Minibinder against the OB-fold domain of RecQ mediated genome instability protein 1 from Metschnikowia

The site on this target poses a mixed chemical problem. Greasy side chains lie on its strands, with lysines and acids scattered around and between them. A binder has to cover the greasy part with nonpolar groups of the right size, while giving each nearby charge an opposite charge or a hydrogen-bonding partner. The target is the RecQ mediated genome instability protein 1 OB-fold domain-containing protein from Metschnikowia, possibly one domain of it. All structures here are computer models, and every verdict on binding is inferred from them; nothing has been measured.

Target sequence: MNQEKSADVASGITQYFGLPEAELKEPLVCHVMQILNISESKEKALEEWRYYQNPNTAPFERMEHVYRPIIYGIDLETPEPEQKARSVKATYKLLLRDCFGNYFYAIELEELPFLRPGTNTTKTPLPIPLGGCITLGKGTLIADGFVLMKKHLCTYQEPDPFSELTKSLNENLVGKNIEMIEHLLNDLK

Starting binder sequence: MSIKEEVIEELREQLEEAAEEYLDENDSEEEREELEEIIDEIVEEAEEKFSEVDDEDATEEDLLQEIKGVILKMIAKYNSGEFLVQFYKRIRR

The two are predicted to dock like this:
């Protein structure tokens, strides 16, 4: 159900958008509507999502998967360059919705532990399912209409699995993310 | 050369330097053309925003604040990856 913007209702996050920088004066509860890894190219992201859609149709070997740590081959007859054994770095941009229905972007200024769970249960490139709640703490920085998330000011609650919001957001997740990334790529061309 | 022109020149130089560092650290030469286009757009947006600032009020601090806003809007528009976030962190100090 869409509600009109109302001048007689305090707007949650939008009350802070009038200044170049502001700090949140009280905690604000938000739902996670979208998650995008902004540390990888859109072409690489699309390839990864398409793998999850149709894994049997892609020419793919798991030991050569780009975002896994890969130990480059060692040729005992020639000096080997230093091994590259690191995880894919991820920095996230989230689309959040506050309890007043305002949509806004939040940028991960510091690594948030809840976006790096020990076990990823989504079976997709997303680190966590959509629809969970982030509480933005008092003092959270808001700049030019964007929330800048810091570790000590964010708390996370996993989504209610029985919520209609959670069900809707995670339905056809792979298809929705492919469409989103294809749109982003087409805007660049 | 005015202070607006000096800041724009410095902005482009810093963006280009940051882009070279980013391309080198990530071994991602194929992203070069995309980063060059993003840099051009940032500079164009910054020039437009600078034209809205009165010359009497054009301090380096005020112009830097406009640049921060331009970078954040580019992050939202392009989802342009870690480069813009890294650059934003650099200029926020």
């Amino acid at each position: 159900m869409n509600q009109e913007k109302s001048a007689d209702v305090a707007s949650g996050i939008t009350q802070y958008f009038g200044l170049p920088e502001a700090e949140l004066k009280e905690p604000l509860v938000c739902h996670v509507m979208q998650i995008l890894n902004i540390s990888e190219s859109k072409e690489k992201a699309l390839e990864e999502w398409r793998y999850y859609q149709n894994p049997n149709t892609a020419p793919f070997e798991r030991m050569e998967h780009v975002y896994r740590p890969i130990i480059y081959g060692i040729d005992l007859e020639t000096p080997e360059p230093e091994q590259k054994a690191r995880s894919v770095k991820a920095t996230y941009k989230l689309l959040l919705r506050d309890c007043f229905g305002n949509y806004f972007y939040a940028i991960e200024l510091e690594e948030l532990p809840f976006l790096r769970p020990g076990t990823n249960t989504t079976k997709t490139p997303l680190p966590i399912p959509l629809g969970g709640c982030i509480t933005l703490g008092k003092g959270t920085l808001i700049a030019d209409g964007f929330v800048l998330m810091k570790k000590h000011l964010c708390t996370y609650q996993e989504p209610d699995p029985f919520s209609e919001l959670t069900k809707s957001l995670n339905e056809n997740l792979v298809g929705k993310n492919i469409e989103m990334i294809e749109h982003l790529l087409n805007d660049l061309k | 050369m005015s202070i607006k022109e000096e800041v724009i020149e410095e902005l482009r130089e810093q963006l280009e330097e940051a882009a070279e560092e980013y391309l080198d650290e990530n071994d991602s030469e194929e992203e070069r053309e995309e980063l060059e286009e993003i840099i051009d757009e940032i500079v164009e947006e910054a020039e437009e925003k600078f034209s809205e600032v009165d010359d009497e009020d054009a301090t380096e601090e005020d112009l830097l604040q406009e640049i921060k806003g331009v970078i954040l809007k580019m992050i939202a528009k392009y989802n342009s990856g870690e480069f813009l976030v890294q650059f934003y962190k650099r200029i926020r100090r």

On the target, the nonpolar part of the site includes I38, I107, L109, L141, A143, F146 and L148. The charges around it include the lysines K42, K89 and K93 and the acids E21, E40, E43 and D144. The binder is a helical minibinder that meets this surface mostly with helix 3, helix 4 and the loop between them. In the starting model, binder L72 rests against target A143 and F146, and binder Y88 against target L148. Binder E82 forms a salt bridge with target K89, binder E34 with target K42, and binder R92 with target E21. Target and binder both have a K89, so each mention says which is meant.

The first variant is E82R, on helix 4 of the binder. It is predicted to be beneficial, and it becomes the parent sequence. E82 pairs with target K89, touches target S39 and shares a backbone-to-backbone hydrogen bond with target I38. R82 gives these up, but its side chain hydrogen-bonds to the backbone of target K89 and still lies against that residue. Elsewhere, binder K68 gains a salt bridge with target E21, while binder N79 loses its hydrogen bond to target K93. Putting a positive charge beside a lysine looks unfavorable, so the contacts at this position do not explain the gain; the new K68 pairing may contribute.

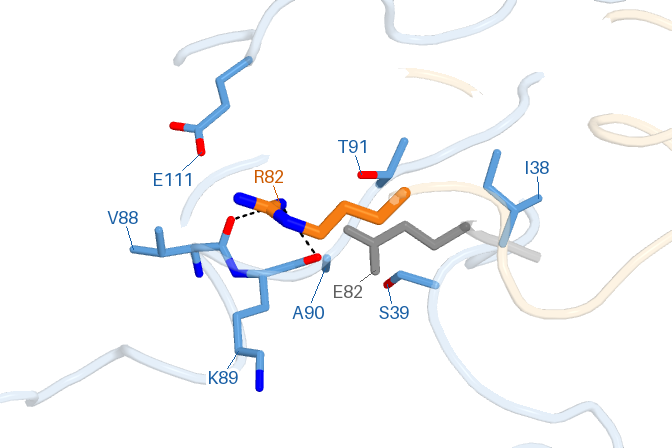
Close-up of E82R, with the old side chain in gray, the new one in orange, and target residues I38, S39, V88, K89, A90, T91 and E111 in blue. Only one of the repeated predictions is pictured each time, with dashes for its possible hydrogen bonds; the text counts only contacts that most of the models share.

K89P changes another helix 4 residue of the binder. This variant is expected to be a weaker binder, so the parent sequence stays as it is. In the parent, the side chain of binder K89 hydrogen-bonds to the backbone of target L109 and lies along that residue. P89 keeps no lasting contact with the target, and binder N79 also loses its hydrogen bond to the backbone of target K42. The likely reason is that proline's small nonpolar ring cannot replace lysine's polar, hydrogen-bonding end.

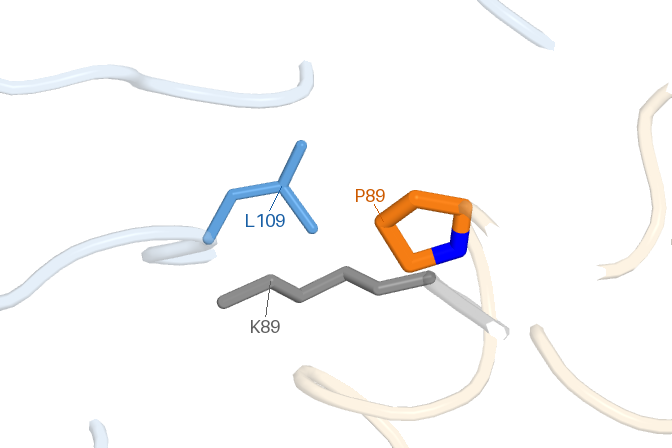
Close-up of K89P, with target residue L109.

At position 88, also on helix 4, the mutation is Y88N. It is predicted to be deleterious and is not carried forward. Y88 covers target L109 and L148 in the parent sequence. N88 only grazes L109 and loses L148 altogether. The neighborhood shifts too: binder V85 now touches target I38 and T91, while binder N79 loses its contacts with target S41 and the backbone of K42. Asparagine is smaller, more polar and not aromatic, which probably makes it a poor cover for two leucines.

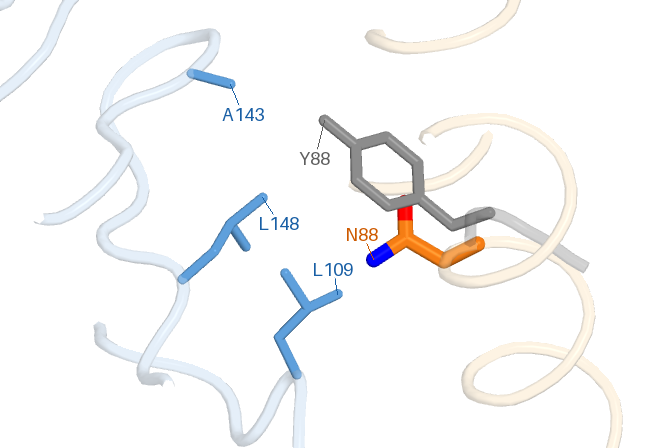
Close-up of Y88N, with target residues L109, A143 and L148.

G81T falls at the start of helix 4. The variant is predicted to be strongly deleterious, and the parent sequence is kept. G81 has no side chain, and its backbone hydrogen-bonds to the backbone of target I38. With T81, the model no longer settles on a reliable placement of the binder, so there are no new contacts to compare. One plausible reading is that the added bulk is poorly tolerated where the two backbones meet.

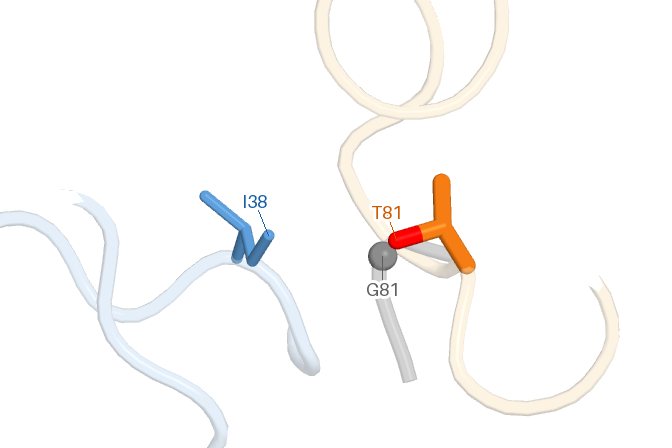
Close-up of G81T, with target residue I38.

L72R is a mutation in helix 3, at the greasy part of the site. It is expected to be a much weaker binder, and it is dropped. In the parent, L72 sits against target A143, D144 and F146. Once arginine is there, the predicted complex loses its definition and no dependable contacts can be listed. Arginine is long and charged, and that probably suits a largely nonpolar patch badly, even with the acid D144 close by.

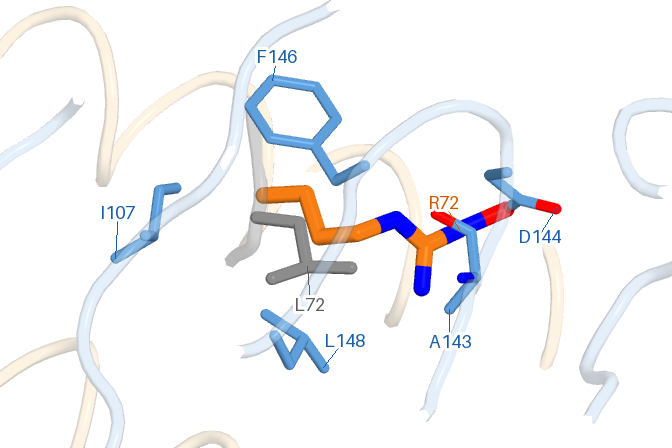
Close-up of L72R, with target residues I107, A143, D144, F146 and L148.

S80H lies in the loop just before helix 4. This variant is predicted to be beneficial and becomes the new parent sequence, with E82R retained. The contacts say little about why. S80 only brushes target I38, and H80 does the same. The one listed change is elsewhere, where binder K77 loses its contact with target L188, and that would not be expected to help. Histidine is larger and aromatic, but no new contact shows those properties at work.

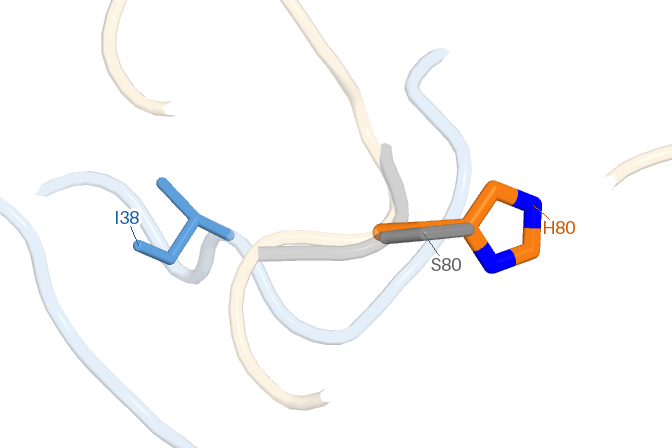
Close-up of S80H, with target residue I38.

The next variant carries two mutations in the same loop, Y78S + N79D. Together they are predicted to be beneficial, and both enter the parent sequence. At position 78, tyrosine and serine alike make only light contact with target I38 and K42. At position 79, asparagine already touches target S41 and hydrogen-bonds to both the backbone and the side chain of K42. D79 keeps the backbone hydrogen bond, forms a salt bridge with K42, and adds a backbone-to-backbone hydrogen bond with target E40. It also sits near target E43, a like charge that may cost something. The new opposite-charge pairing with K42 is a reasonable explanation, but the mutations are not tested apart, so neither can be given the credit.

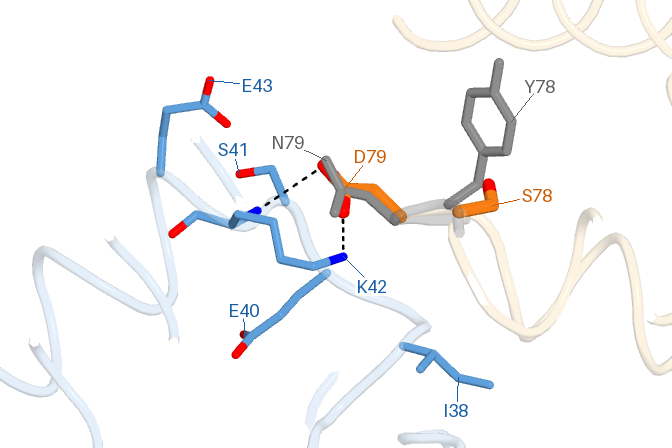
Close-up of Y78S + N79D, with target residues I38, E40, S41, K42 and E43.

K68R swaps one positive side chain for another on helix 3. The variant is predicted to be neutral, and the parent sequence does not change. K68 forms a salt bridge with target E21, and R68 forms the same one. Since the charge is preserved, a similar result is easy to rationalize.

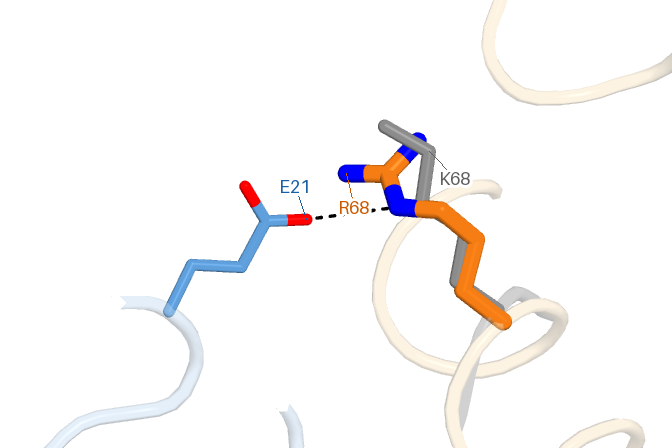
Close-up of K68R, with target residue E21.

K73H is also on helix 3, at a position with no lasting contact with the target. No real change in binding is predicted, so the mutation is not adopted. H73 makes no lasting contact either. Binder K77 gains a backbone hydrogen bond to target K42, but this does not come with a better prediction. A residue that stays clear of the target probably has little direct influence.

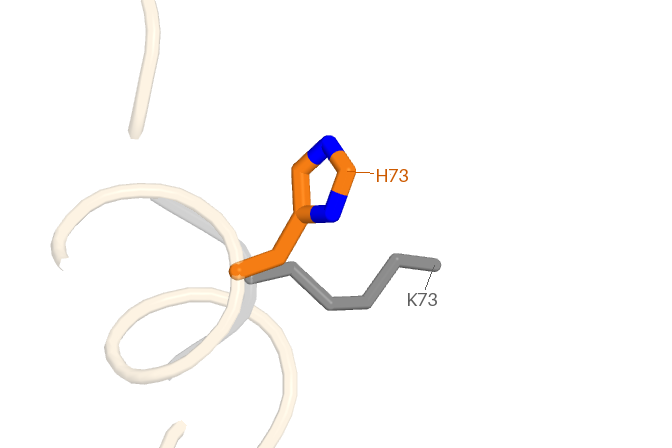
Close-up of K73H, with no target residue close enough to be drawn.

L72F returns to the leucine on helix 3, this time with an aromatic replacement. It is expected to be a much weaker binder, and the parent keeps L72. On paper the contacts look no poorer: F72 still touches target A143, D144 and F146, and it adds L148. The contact list therefore does not explain the loss. Phenylalanine is bulkier than leucine, and the space here may not accept it without strain.

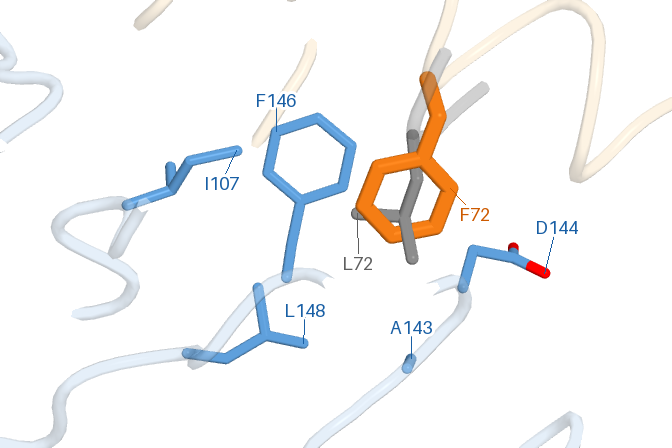
Close-up of L72F, with target residues I107, A143, D144, F146 and L148.

Q65Y + K89Y places a tyrosine on helix 3 and another on helix 4. The pair is predicted to be strongly deleterious, and neither mutation is kept. Q65 rests on target P20, and so does Y65. At position 89 the change is clearer: lysine's hydrogen bond to the backbone of target L109 disappears, while Y89 still touches L109 and gains contact and a hydrogen bond with target E110. Losing a positive charge beside an acid may hurt, but this variant cannot show how much each tyrosine contributes.

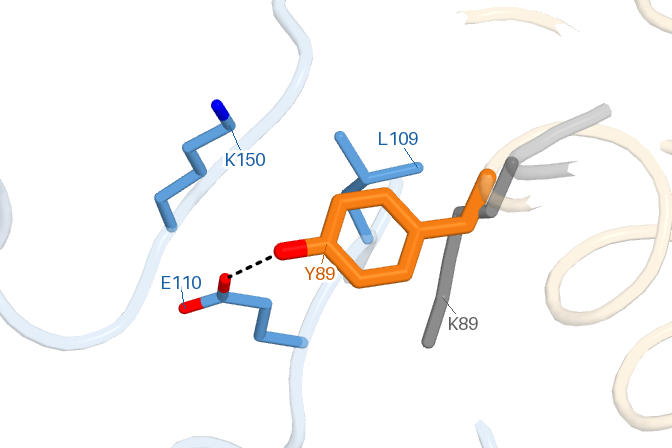
Close-up of K89Y from the double variant, with target residues L109, E110 and K150.

M1S changes the first residue of the binder, in the flexible stretch before helix 1. Its predicted effect is neutral, and the parent sequence stands. Neither M1 nor S1 has a lasting contact with the target. The change from a greasy to a small polar side chain happens away from the interface, which fits the result.

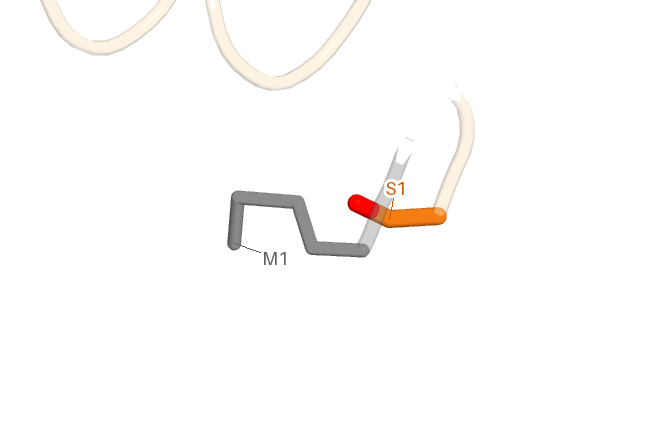
Close-up of M1S, with no target residue close enough to be drawn.

E9A removes a negative charge from helix 1. This variant, too, is predicted to be neutral, and it is not carried forward. E9 has no lasting contact with the target, nor does A9. The lost charge has no partner across the interface, so little direct effect would be expected.

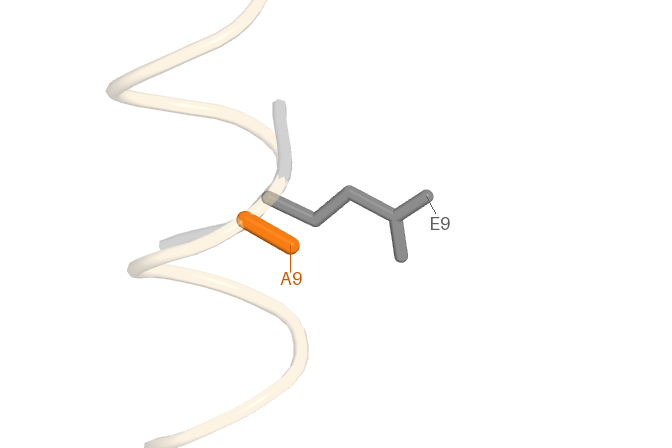
Close-up of E9A, with no target residue close enough to be drawn.

Y88F keeps the aromatic ring on helix 4 and removes only its hydroxyl group. The mutation is predicted to be deleterious, so Y88 remains. F88 touches target L109 and L148, just as Y88 does, and the listed contacts do not account for the drop. By inference, the polar hydroxyl matters in some way that the contacts do not capture.

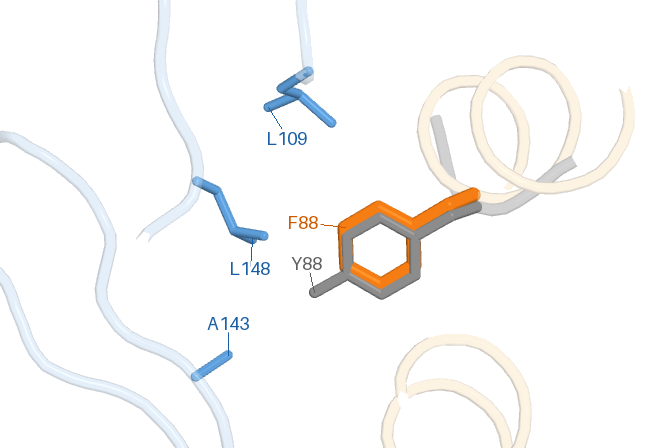
Close-up of Y88F, with target residues L109, A143 and L148.

L72I exchanges leucine for its isomer on helix 3. It is expected to bind about as well as the parent sequence, which is left unchanged. I72 keeps target D144 and F146, loses A143 and gains L148. The two side chains have the same size and greasiness, which probably explains why the result holds.

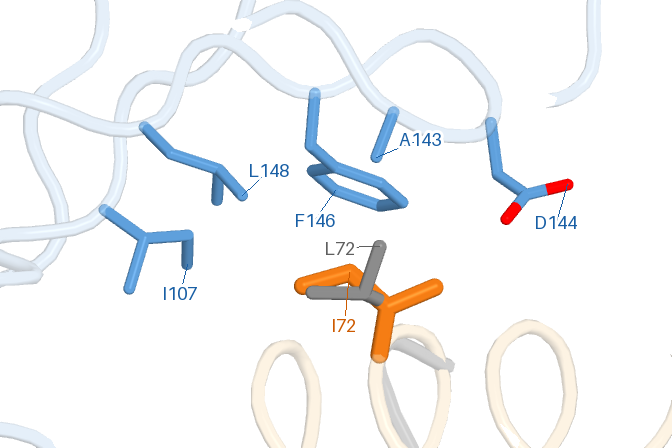
Close-up of L72I, with target residues I107, A143, D144, F146 and L148.

V85I adds a little nonpolar bulk on helix 4. The variant is predicted to be neutral, and V85 is retained. V85 rests on target L109; I85 does too, and also reaches I107. The extra contact is nonpolar against nonpolar, yet it brings no predicted gain. Evidently both sizes are acceptable here.

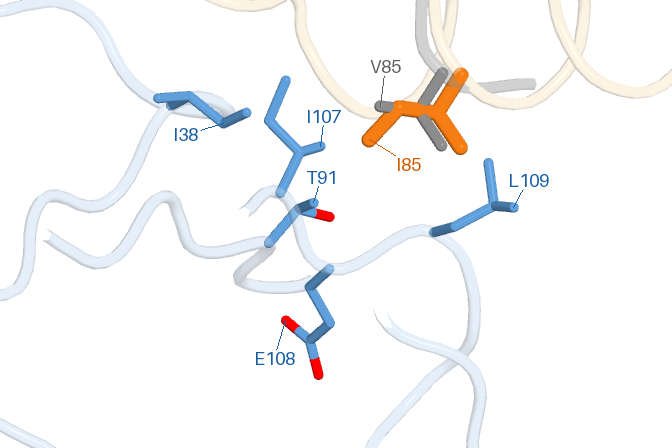
Close-up of V85I, with target residues I38, T91, I107, E108 and L109.

L72A trims the helix 3 leucine to a single methyl group. It is expected to be a weaker binder, and it is not adopted. A72 still touches target D144 and F146 but loses A143. Binder Y88 gains contact and a hydrogen bond with target D144, while binder Q65 loses P20 and binder D79 loses its backbone hydrogen bond with E40. Alanine is probably too small to fill the space that leucine occupies, and the gains nearby do not make up for it.

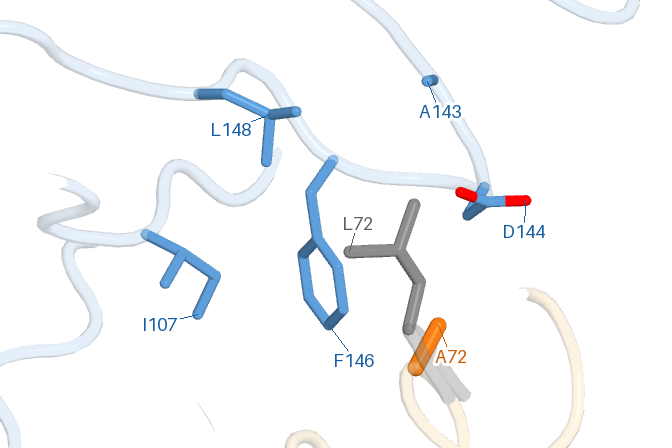
Close-up of L72A, with target residues I107, A143, D144, F146 and L148.

E31D shortens an acidic side chain on helix 2. The prediction is neutral, and the parent sequence remains in place. Neither E31 nor D31 holds a lasting contact with the target. Binder K77 gains a backbone hydrogen bond to target K42, without a predicted benefit. The negative charge is unchanged and the residue is outside the main contacts, so a flat result is unsurprising.

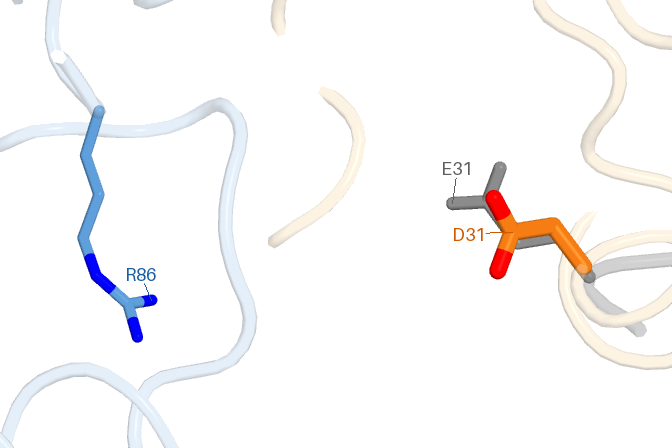
Close-up of E31D, with target residue R86.

The best design overall is therefore the starting binder with Y78S, N79D, S80H and E82R. It is predicted to be a far stronger binder than the start.

Final binder sequence: MSIKEEVIEELREQLEEAAEEYLDENDSEEEREELEEIIDEIVEEAEEKFSEVDDEDATEEDLLQEIKGVILKMIAKSDHGRFLVQFYKRIRR

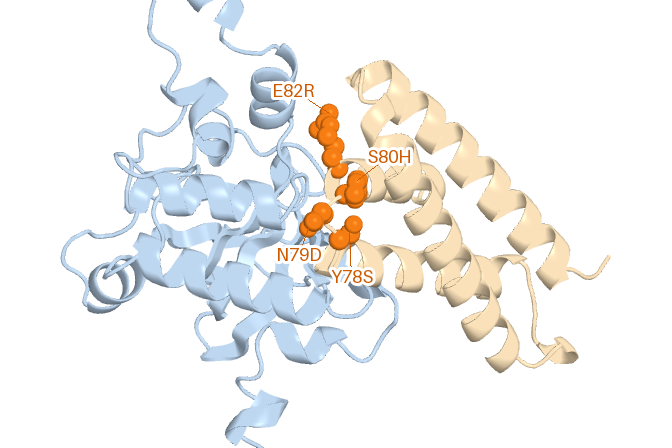
The whole final complex, with the target in pale blue, the binder in pale orange, and the side chains that differ from the start as orange spheres.

The predictions favor a binder that fills the greasy center of this target with a side chain of one particular size. Binder position 72 carries that role against target A143, D144 and F146. Leucine and isoleucine are equally acceptable there, alanine is worse, and phenylalanine and arginine are much worse. Position 85 is more relaxed, since valine and isoleucine do equally well near target L109.

Position 88 favors tyrosine over target L109 and L148. Asparagine gives up most of the contact, and phenylalanine keeps it but is still predicted to be worse, so both the ring and the hydroxyl seem to count. At position 89, lysine is the best choice seen, with its hydrogen bond to the backbone of target L109. Proline is worse there, while the evidence against tyrosine is clouded by its partner mutation at position 65.

The loop and the start of helix 4 call for small or well-matched groups. Glycine at 81 sits against target I38, and threonine there is best avoided. Aspartate at 79 offers target K42 an opposite charge, though its value cannot be separated from that of serine at 78. Histidine at 80 and arginine at 82 are each favored on their own, for reasons the contacts leave partly or wholly open. At position 68, either lysine or arginine can answer target E21.

The changes tried at positions 1, 9, 31 and 73, away from lasting contact, make no predicted difference. For this target, the predictions favor spending effort on helix 3, helix 4 and the loop that joins them, and avoiding excess bulk, buried charge or lost volume at the greasy center.